# A minibinder against an HsdR N-terminal domain protein

## The starting design and how it sat

The starting design was a helical minibinder of 71 residues, and its target was a type I restriction enzyme HsdR N-terminal domain-containing protein from Ornithobacterium rhinotracheale. All structures and effects on binding described here were computed, not measured in a laboratory.

Target sequence: MLTPEEWVRQHVLQFLVRSLNYRPESIGTEIPVKINGLPQRADCIVYQKAQPFILCECKKPEVKITQKTMNQILRYNQEICAPWIYLTNGIQHIVAQWHDGEIQFQPFLPENSI

Starting design: MINEIEKTLKEIFREFAVNKGNIPSEEEVKKAARELGKPRQVTEWVAQQADFLAKLPDEEFKRRIIEKVQQ

Here is the predicted structure of the unmutated complex.
């Protein structure tokens, strides 16, 4: 039933809702985006005030998170413009924030304050 | 990088690895993570991951994930 990647995605969704208090209605999955005119899909976007807030990318646990993996999600975010990025394979986790036009790695995701 | 979640997964799952296929409960993970002094987001992530894994019907996938975490 659940593929390895879907297991990671479901865990991320539960964590966002249950632990970080984001509303399920504010989370979109498999969101269509266009990258250089080609249709692609973002795994998960958390919205806040009707704007993209966290861009989440879920990989299966067998996929090691590398700089190449990070570069891919950064390219996706050029179109989405979420201030927060979350990349995970369920075991490794990278949280990054855009601040003053620069990427900054952070220890934790932001909790819902609204 | 968030090293603390990966480190915590390894510490806790190795401790429970004596019985292959025995995945710690959410409450056991929370207790273990708190005793290790882990922050709340780390504690909750690891506990939720154990709960998700315990509920999976696919025993081969469970074994693959447990094996990966213990490495």
């Amino acid at each position: 039933m659940l593929t390895p990647e879907e297991w990671v995605r479901q865990h991320v969704l539960q964590f966002l809702v249950r632990s970080l208090n984001y509303r399920p209605e504010s989370i979109g999955t498999e969101i269509p985006v266009k990258i250089n005119g080609l249709p692609q899909r973002a795994d998960c976007i958390v919205y806040q005030k009707a704007q993209p807030f966290i861009l989440c990318e879920c990989k299966k646990p067998e996929v090691k998170i590398t700089q190449k993996t990070m570069n891919q999600i950064l390219r996706y975010n050029q179109e989405i413009c979420a201030p927060w990025i979350y990349l995970t394979n369920g075991i490794q986790h990278i949280v990054a924030q855009w601040h003053d036009g620069e990427i900054q790695f952070q220890p934790f995701l932001p909790e819902n304050s609204i | 990088m968030i090293n603390e979640i990966e480190k915590t997964l390894k510490e806790i799952f190795r401790e429970f690895a004596v019985n292959k296929g025995n995945i710690p409960s959410e409450e056991e993970v929370k207790k273990a993570a708190r005793e290790l002094g882990k922050p709340r987001q780390v504690t909750e992530w690891v506990a939720q991951q154990a709960d998700f894994l315990a509920k999976l019907p696919d025993e081969e996938f469970k074994r693959r994930i447990i094996e990966k975490v213990q490495q």

The binder's helix 3 lay along the target helix running through W7, H11, F15 and S19. Binder helix 1 touched target I91, H93 and P107, while helix 4 reached target P4, W7, E62 and I91. Below, target residues are marked as such, and all others belong to the binder.

## The middle of helix 3

Round 1 tried I2F/W45S, and the predicted hold on the target was far looser than the starting design's. I2 had rested on target P107. W45 had packed against target H11, V12, F15, G90 and H93, with a hydrogen bond to the last. The variant had no reliable pose. Serine would leave most of that space empty, though either change could have been responsible.

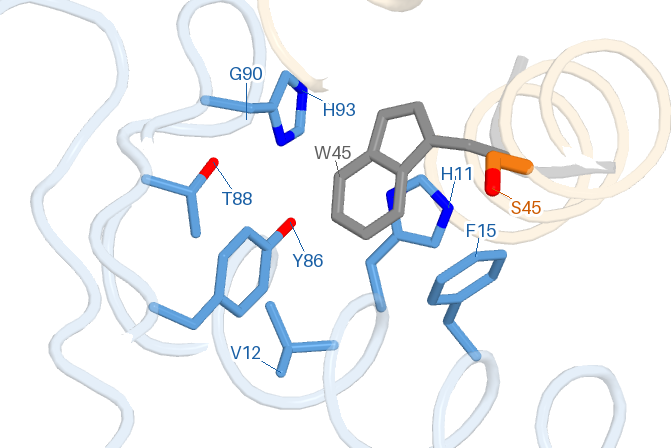
W45S laid onto the earlier pose near target H11, F15 and H93, with the old side chain gray, the new one orange and target residues blue. The close-ups each come from a single predicted structure, whose polar contacts are dashed; only those that persist from model to model count as bonds in the text.

As a result of W45Q/Q49I in round 2, much of the predicted affinity was lost, and no dependable pose emerged. Q49 had packed on target W7 and H11 and hydrogen-bonded to the target G90 backbone. Isoleucine cannot make that bond, and glutamine lacks the broad ring of W45, but their effects could not be separated.

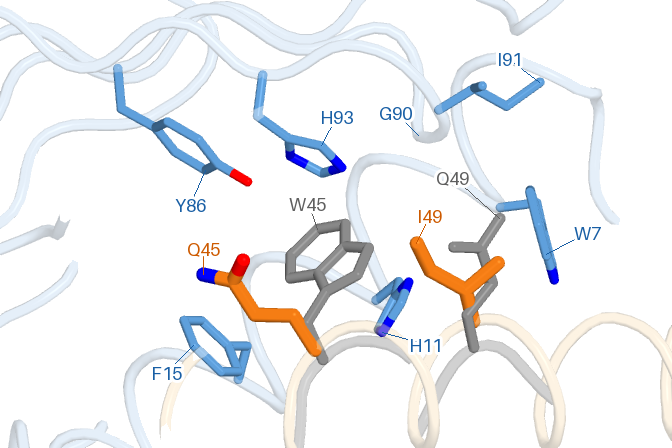
W45Q/Q49I laid onto the earlier pose beside target W7, H11, F15 and H93.

In round 3, Q49N alone left a much weaker predicted binder, which could not be placed with confidence. Asparagine keeps the amide but is one carbon shorter, suggesting that this position needed the reach to span target W7, H11 and G90.

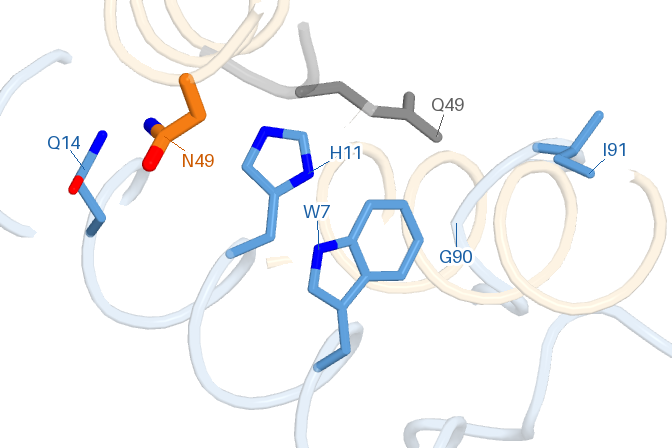
Q49N laid onto the earlier pose near target W7, H11 and G90.

## The flanking helices

For L9I/R64Q in round 4, the predicted binding outlook was negative. L9 in helix 1 had packed on target I91, and R64 in helix 4 had formed a salt bridge with target E62. Neither replacement kept a steady contact, so lost packing, lost charge pairing or both may have mattered.

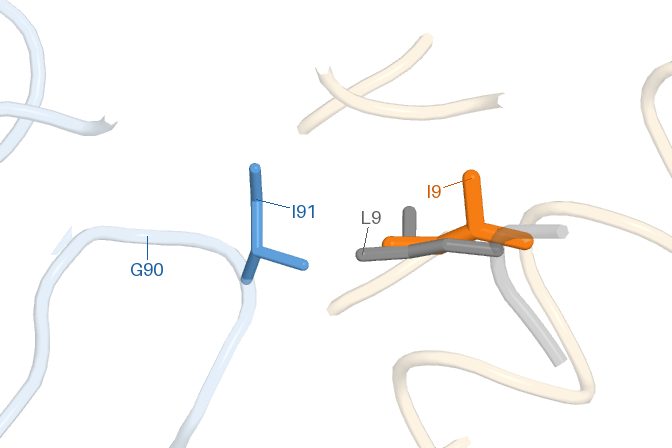
L9I beside target G90 and I91.

## Helix 3 and its neighbors around target W7 and H11

Round 5 introduced F52W, with no appreciable shift in predicted binding. Tryptophan covered the same target residues, W7, Q10, H11 and Q14, and added a hydrogen bond to target Q14. Nearby, Q48 gained contacts with target H11 and Q14 but lost its bond to target S19, and Q49 slipped off target W7. These exchanges may have cancelled out.

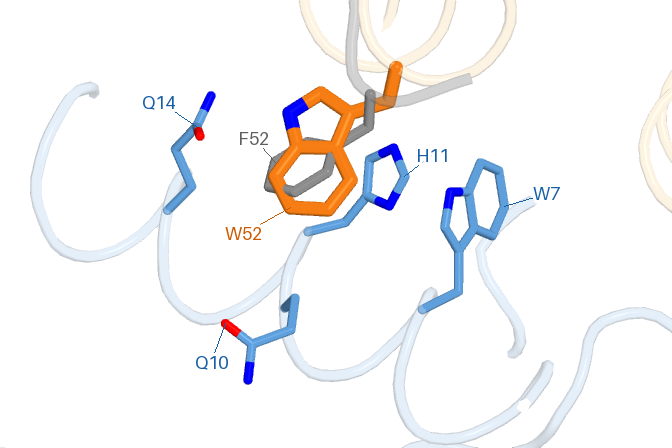
F52W against target W7, Q10, H11 and Q14.

With W45Y/Q49H in round 6, binding was expected to weaken greatly. Both replacements offered rings and hydrogen-bonding groups, yet no convincing pose formed. Their shapes may have suited the space around target H11 and G90 poorly, although neither was tried alone.

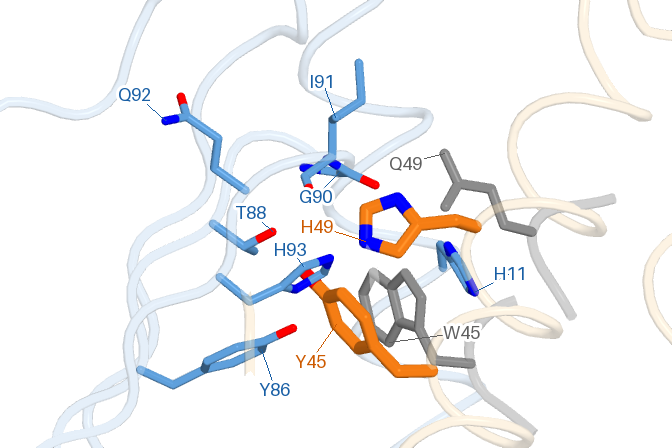
W45Y/Q49H laid onto the earlier pose near target H11, G90 and H93.

Round 7 tried F52L, and its modelled hold was far firmer than the starting design's, making it the running best. Leucine kept the packing on target W7 and H11 but gave up target Q10 and Q14. Elsewhere, M1 left target I94 and Q49 lost a backbone hydrogen bond to target H11. The contacts did not explain the gain.

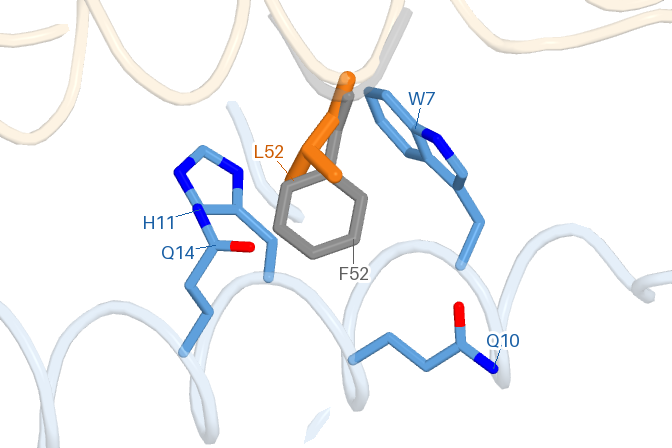
F52L beside target W7, Q10, H11 and Q14.

## The two arginines

As a result of R40S/R64K in round 8, predicted affinity fell sharply and the pose became uncertain. R40, at the start of helix 3, had bonded to the target S19 backbone and paired with target E111. Serine has neither that reach nor that charge, whereas lysine at 64 could in principle still pair with target E62. R40S was thus the likelier cause, though unproven.

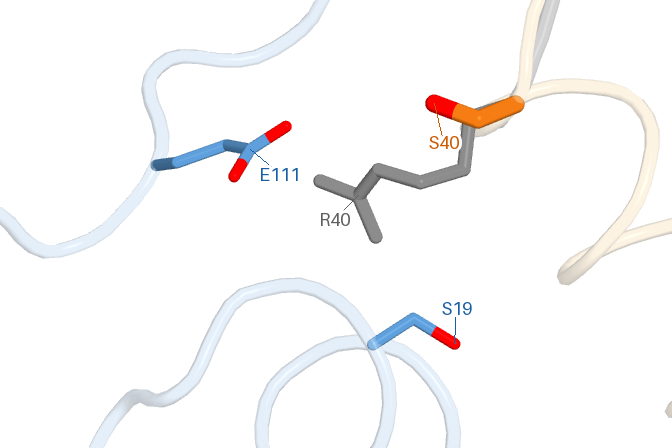
R40S laid onto the earlier pose near target S19 and E111.

## The faces over target W7 and H93

In round 9, Q49F/L52F left a stronger predicted binder and became the running best. F49 gave up the hydrogen bond to target G90 but kept target W7 and H11 and reached target I91, while F52 regained target Q10 and Q14. Q48 traded contacts with target R18 and S19 for bonding to target H11 and packing on target Q14, and E26 lost its salt bridge to target R18.

With position 52 restored, the design differed from the start only by Q49F. That comparison suggested that nonpolar packing suited position 49 better than the amide had.

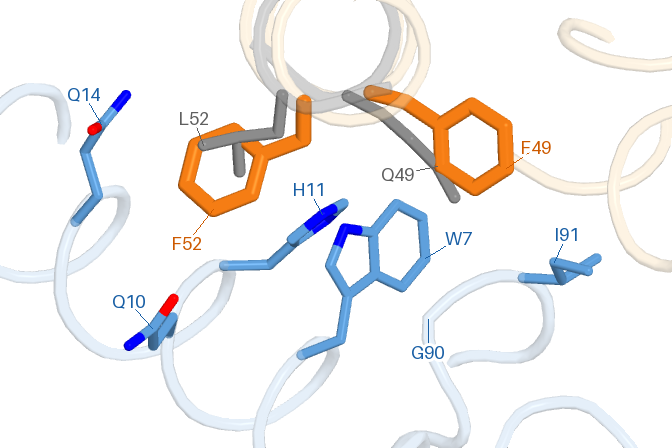
Q49F/L52F against target W7, H11, Q14 and I91.

The computed outlook for I5M in round 10 was neutral. Methionine packed on target H93 as isoleucine had, so this helix 1 site seemed to accept either nonpolar shape. The salt bridge from E26 to target R18 returned, though K30 brought a like charge close to it.

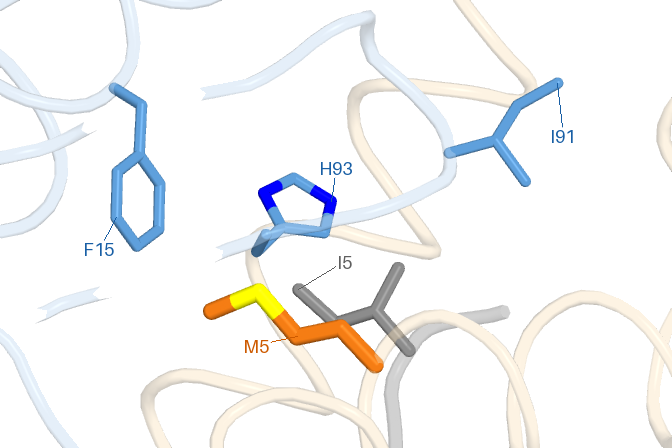
I5M near target F15, I91 and H93.

Round 11 introduced I5S/F52Y and brought a steep decline in predicted binding, with no trustworthy pose. Serine removed the nonpolar bulk against target H93, while tyrosine added a hydroxyl to the ring over target W7 and H11. Either could have hurt.

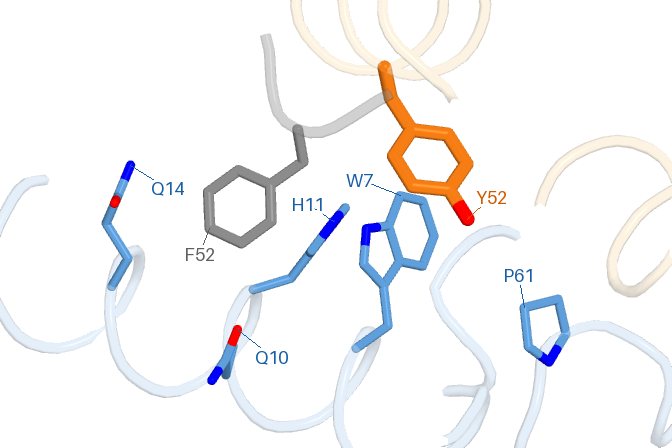
F52Y laid onto the earlier pose near target W7, Q10, H11 and Q14.

With R40H/F52Y in round 12, binding was expected to weaken considerably. Y52 retained the ring's packing and hydrogen-bonded to target Q14. H40, shorter and usually uncharged, only grazed target E111 and lost the bond to target S19. The contacts pointed to R40H, but tyrosine had also been present in the previous round and could not be cleared.

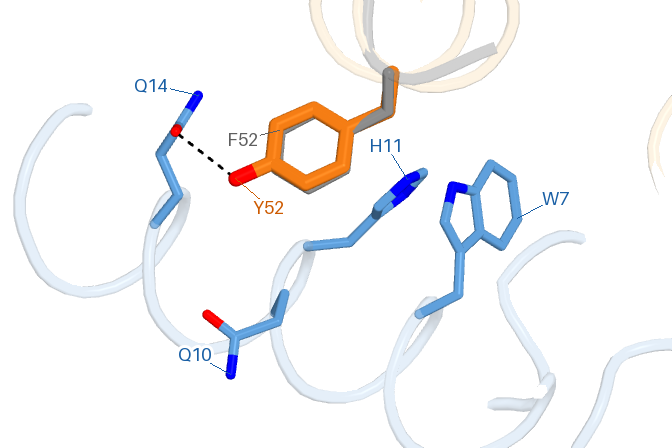
F52Y against target W7, Q10, H11 and Q14.

## Helix 3 from target H11 to S19

Round 13 tried Q48I/D58Y, whose predicted hold was much looser than the running best's, without a settled pose. Q48 had hydrogen-bonded to target Q14 and the target H11 backbone, which an isoleucine side chain cannot do. D58, in a loop, had only brushed target M1, making Q48I the more plausible cause.

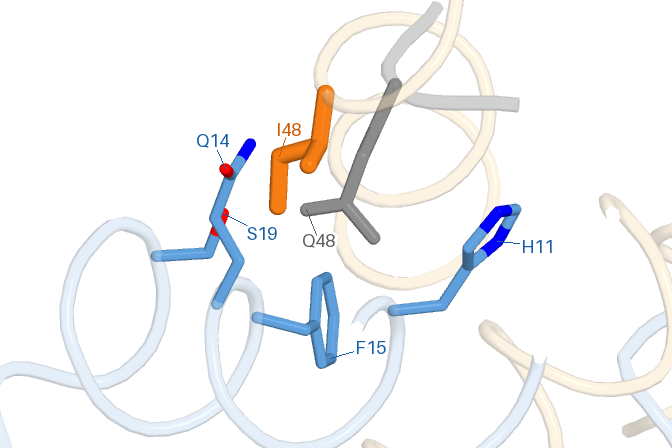
Q48I laid onto the earlier pose near target H11, Q14 and S19.

As a result of E44D/W45F in round 14, predicted affinity was neither gained nor lost. D44 still hydrogen-bonded to target S19. F45 kept the packing on target H11, F15 and H93, but lost target V12 and G90 and the indole's hydrogen bonding. At least in this pairing, an aromatic ring seemed to be enough.

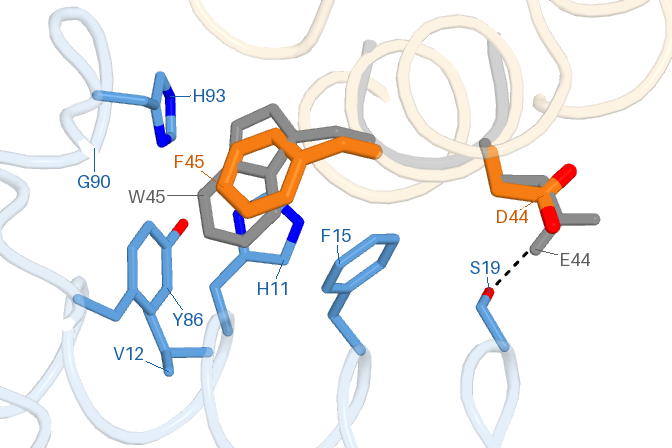
E44D/W45F near target H11, F15, S19 and H93.

In round 15, R40E/Q48E left a far weaker predicted binder with no credible pose. Glutamate at 40 would repel target E111, and at 48 it would lack the amide that can donate a hydrogen bond. Both were plausible costs.

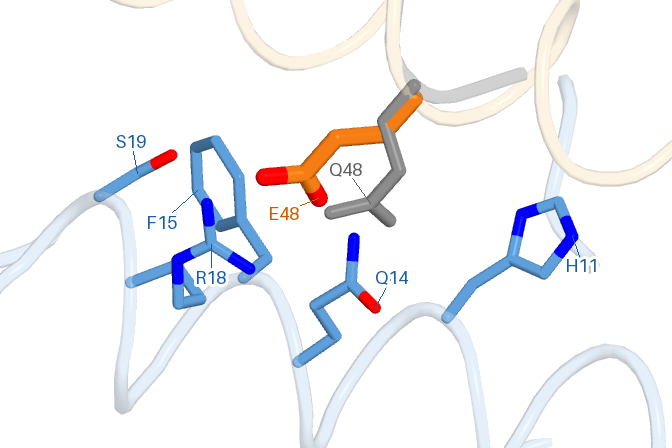
Q48E laid onto the earlier pose near target H11, Q14, R18 and S19.

For E44D/Q48N in round 16, the modelled outlook was strongly negative. D44 again held target S19, but the shorter N48 scarcely reached target H11, Q14 or S19, and helix 1 lost contacts too. Since E44D had been tolerated alongside W45F, the shortening at 48 was the likelier cause.

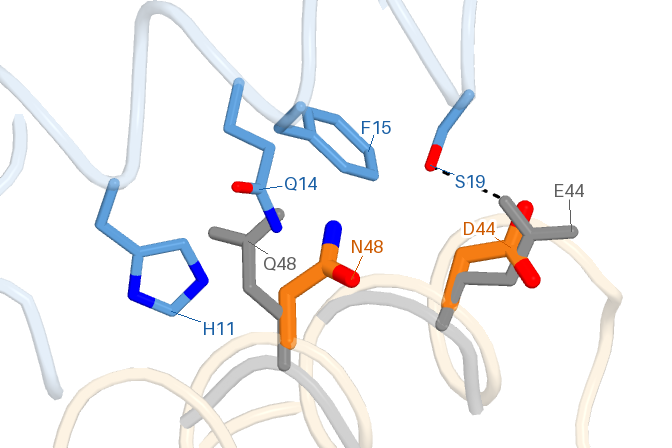
E44D/Q48N near target H11, Q14 and S19.

## The N-terminal end

Round 17 introduced I2L/A17K, which improved predicted binding and became the running best. L2 kept the backbone hydrogen bond to target P107 and the packing on target L109, while trading packing on target H93, V95 and P107 for target F108. Leucine may have fitted that loop better. Position 17 made no steady target contact before or after, but an indirect contribution remained possible.

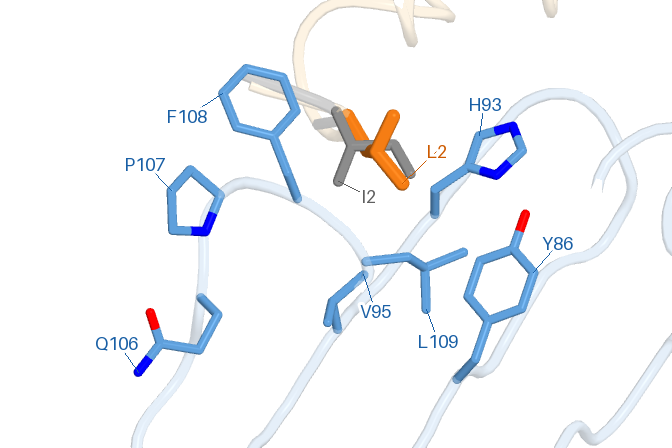
I2L near target H93, V95, P107, F108 and L109.

With M1Q/E6D in round 18, binding was expected to stay about the same, and the running best stood. Q1 still packed on target P107. D6 kept its packing and backbone bond with target I91 but lost the hydrogen bond to target Q92, which appeared dispensable here.

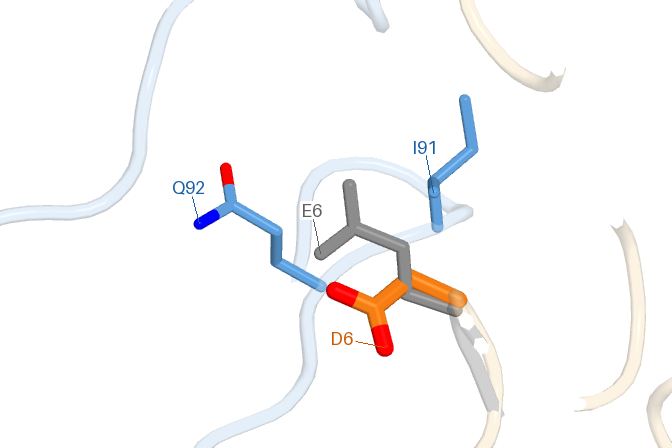
E6D beside target I91 and Q92.

## What the target wanted

The best design overall came from round 17. It carried I2L/A17K/Q49F and was predicted to bind far better than the start, with a confidently modelled interface.

Final design: MLNEIEKTLKEIFREFKVNKGNIPSEEEVKKAARELGKPRQVTEWVAQFADFLAKLPDEEFKRRIIEKVQQ

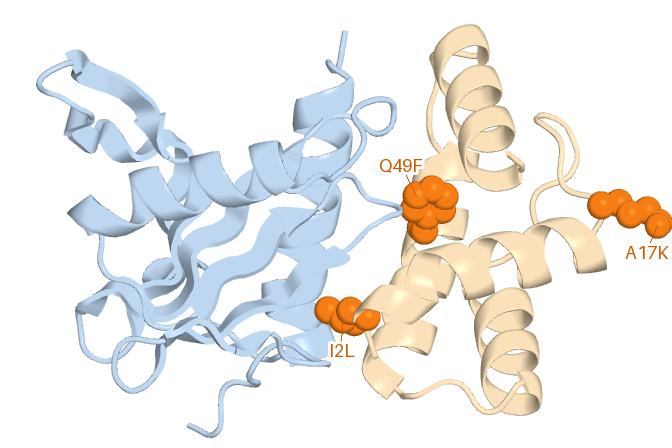
The final complex, with the target pale blue, the binder pale orange and side chains that differ from the start as orange spheres.

The predictions favored a nonpolar core on helix 3: tryptophan or phenylalanine at 45 against target H11, F15 and H93, and phenylalanine at 49 against target W7, H11 and I91. Position 52 accepted phenylalanine, tryptophan or leucine. Leucine was much the best beside Q49 but was never tried with F49.

Around that core, the predictions favored a full-length glutamine at 48 and arginine at 40 facing target E111. The best design also had leucine at 2 against target F108 and L109, a nonpolar residue at 5, L9 on target I91, and R64 paired with target E62. Positions 1, 6 and 44 tolerated the changes tried.

The clearest thing to avoid was asparagine at 49. Serine, glutamine or tyrosine at 45, tyrosine at 52, and every replacement tried at 40 or 48 also accompanied large predicted losses, but always with a second change, so those warnings were less certain.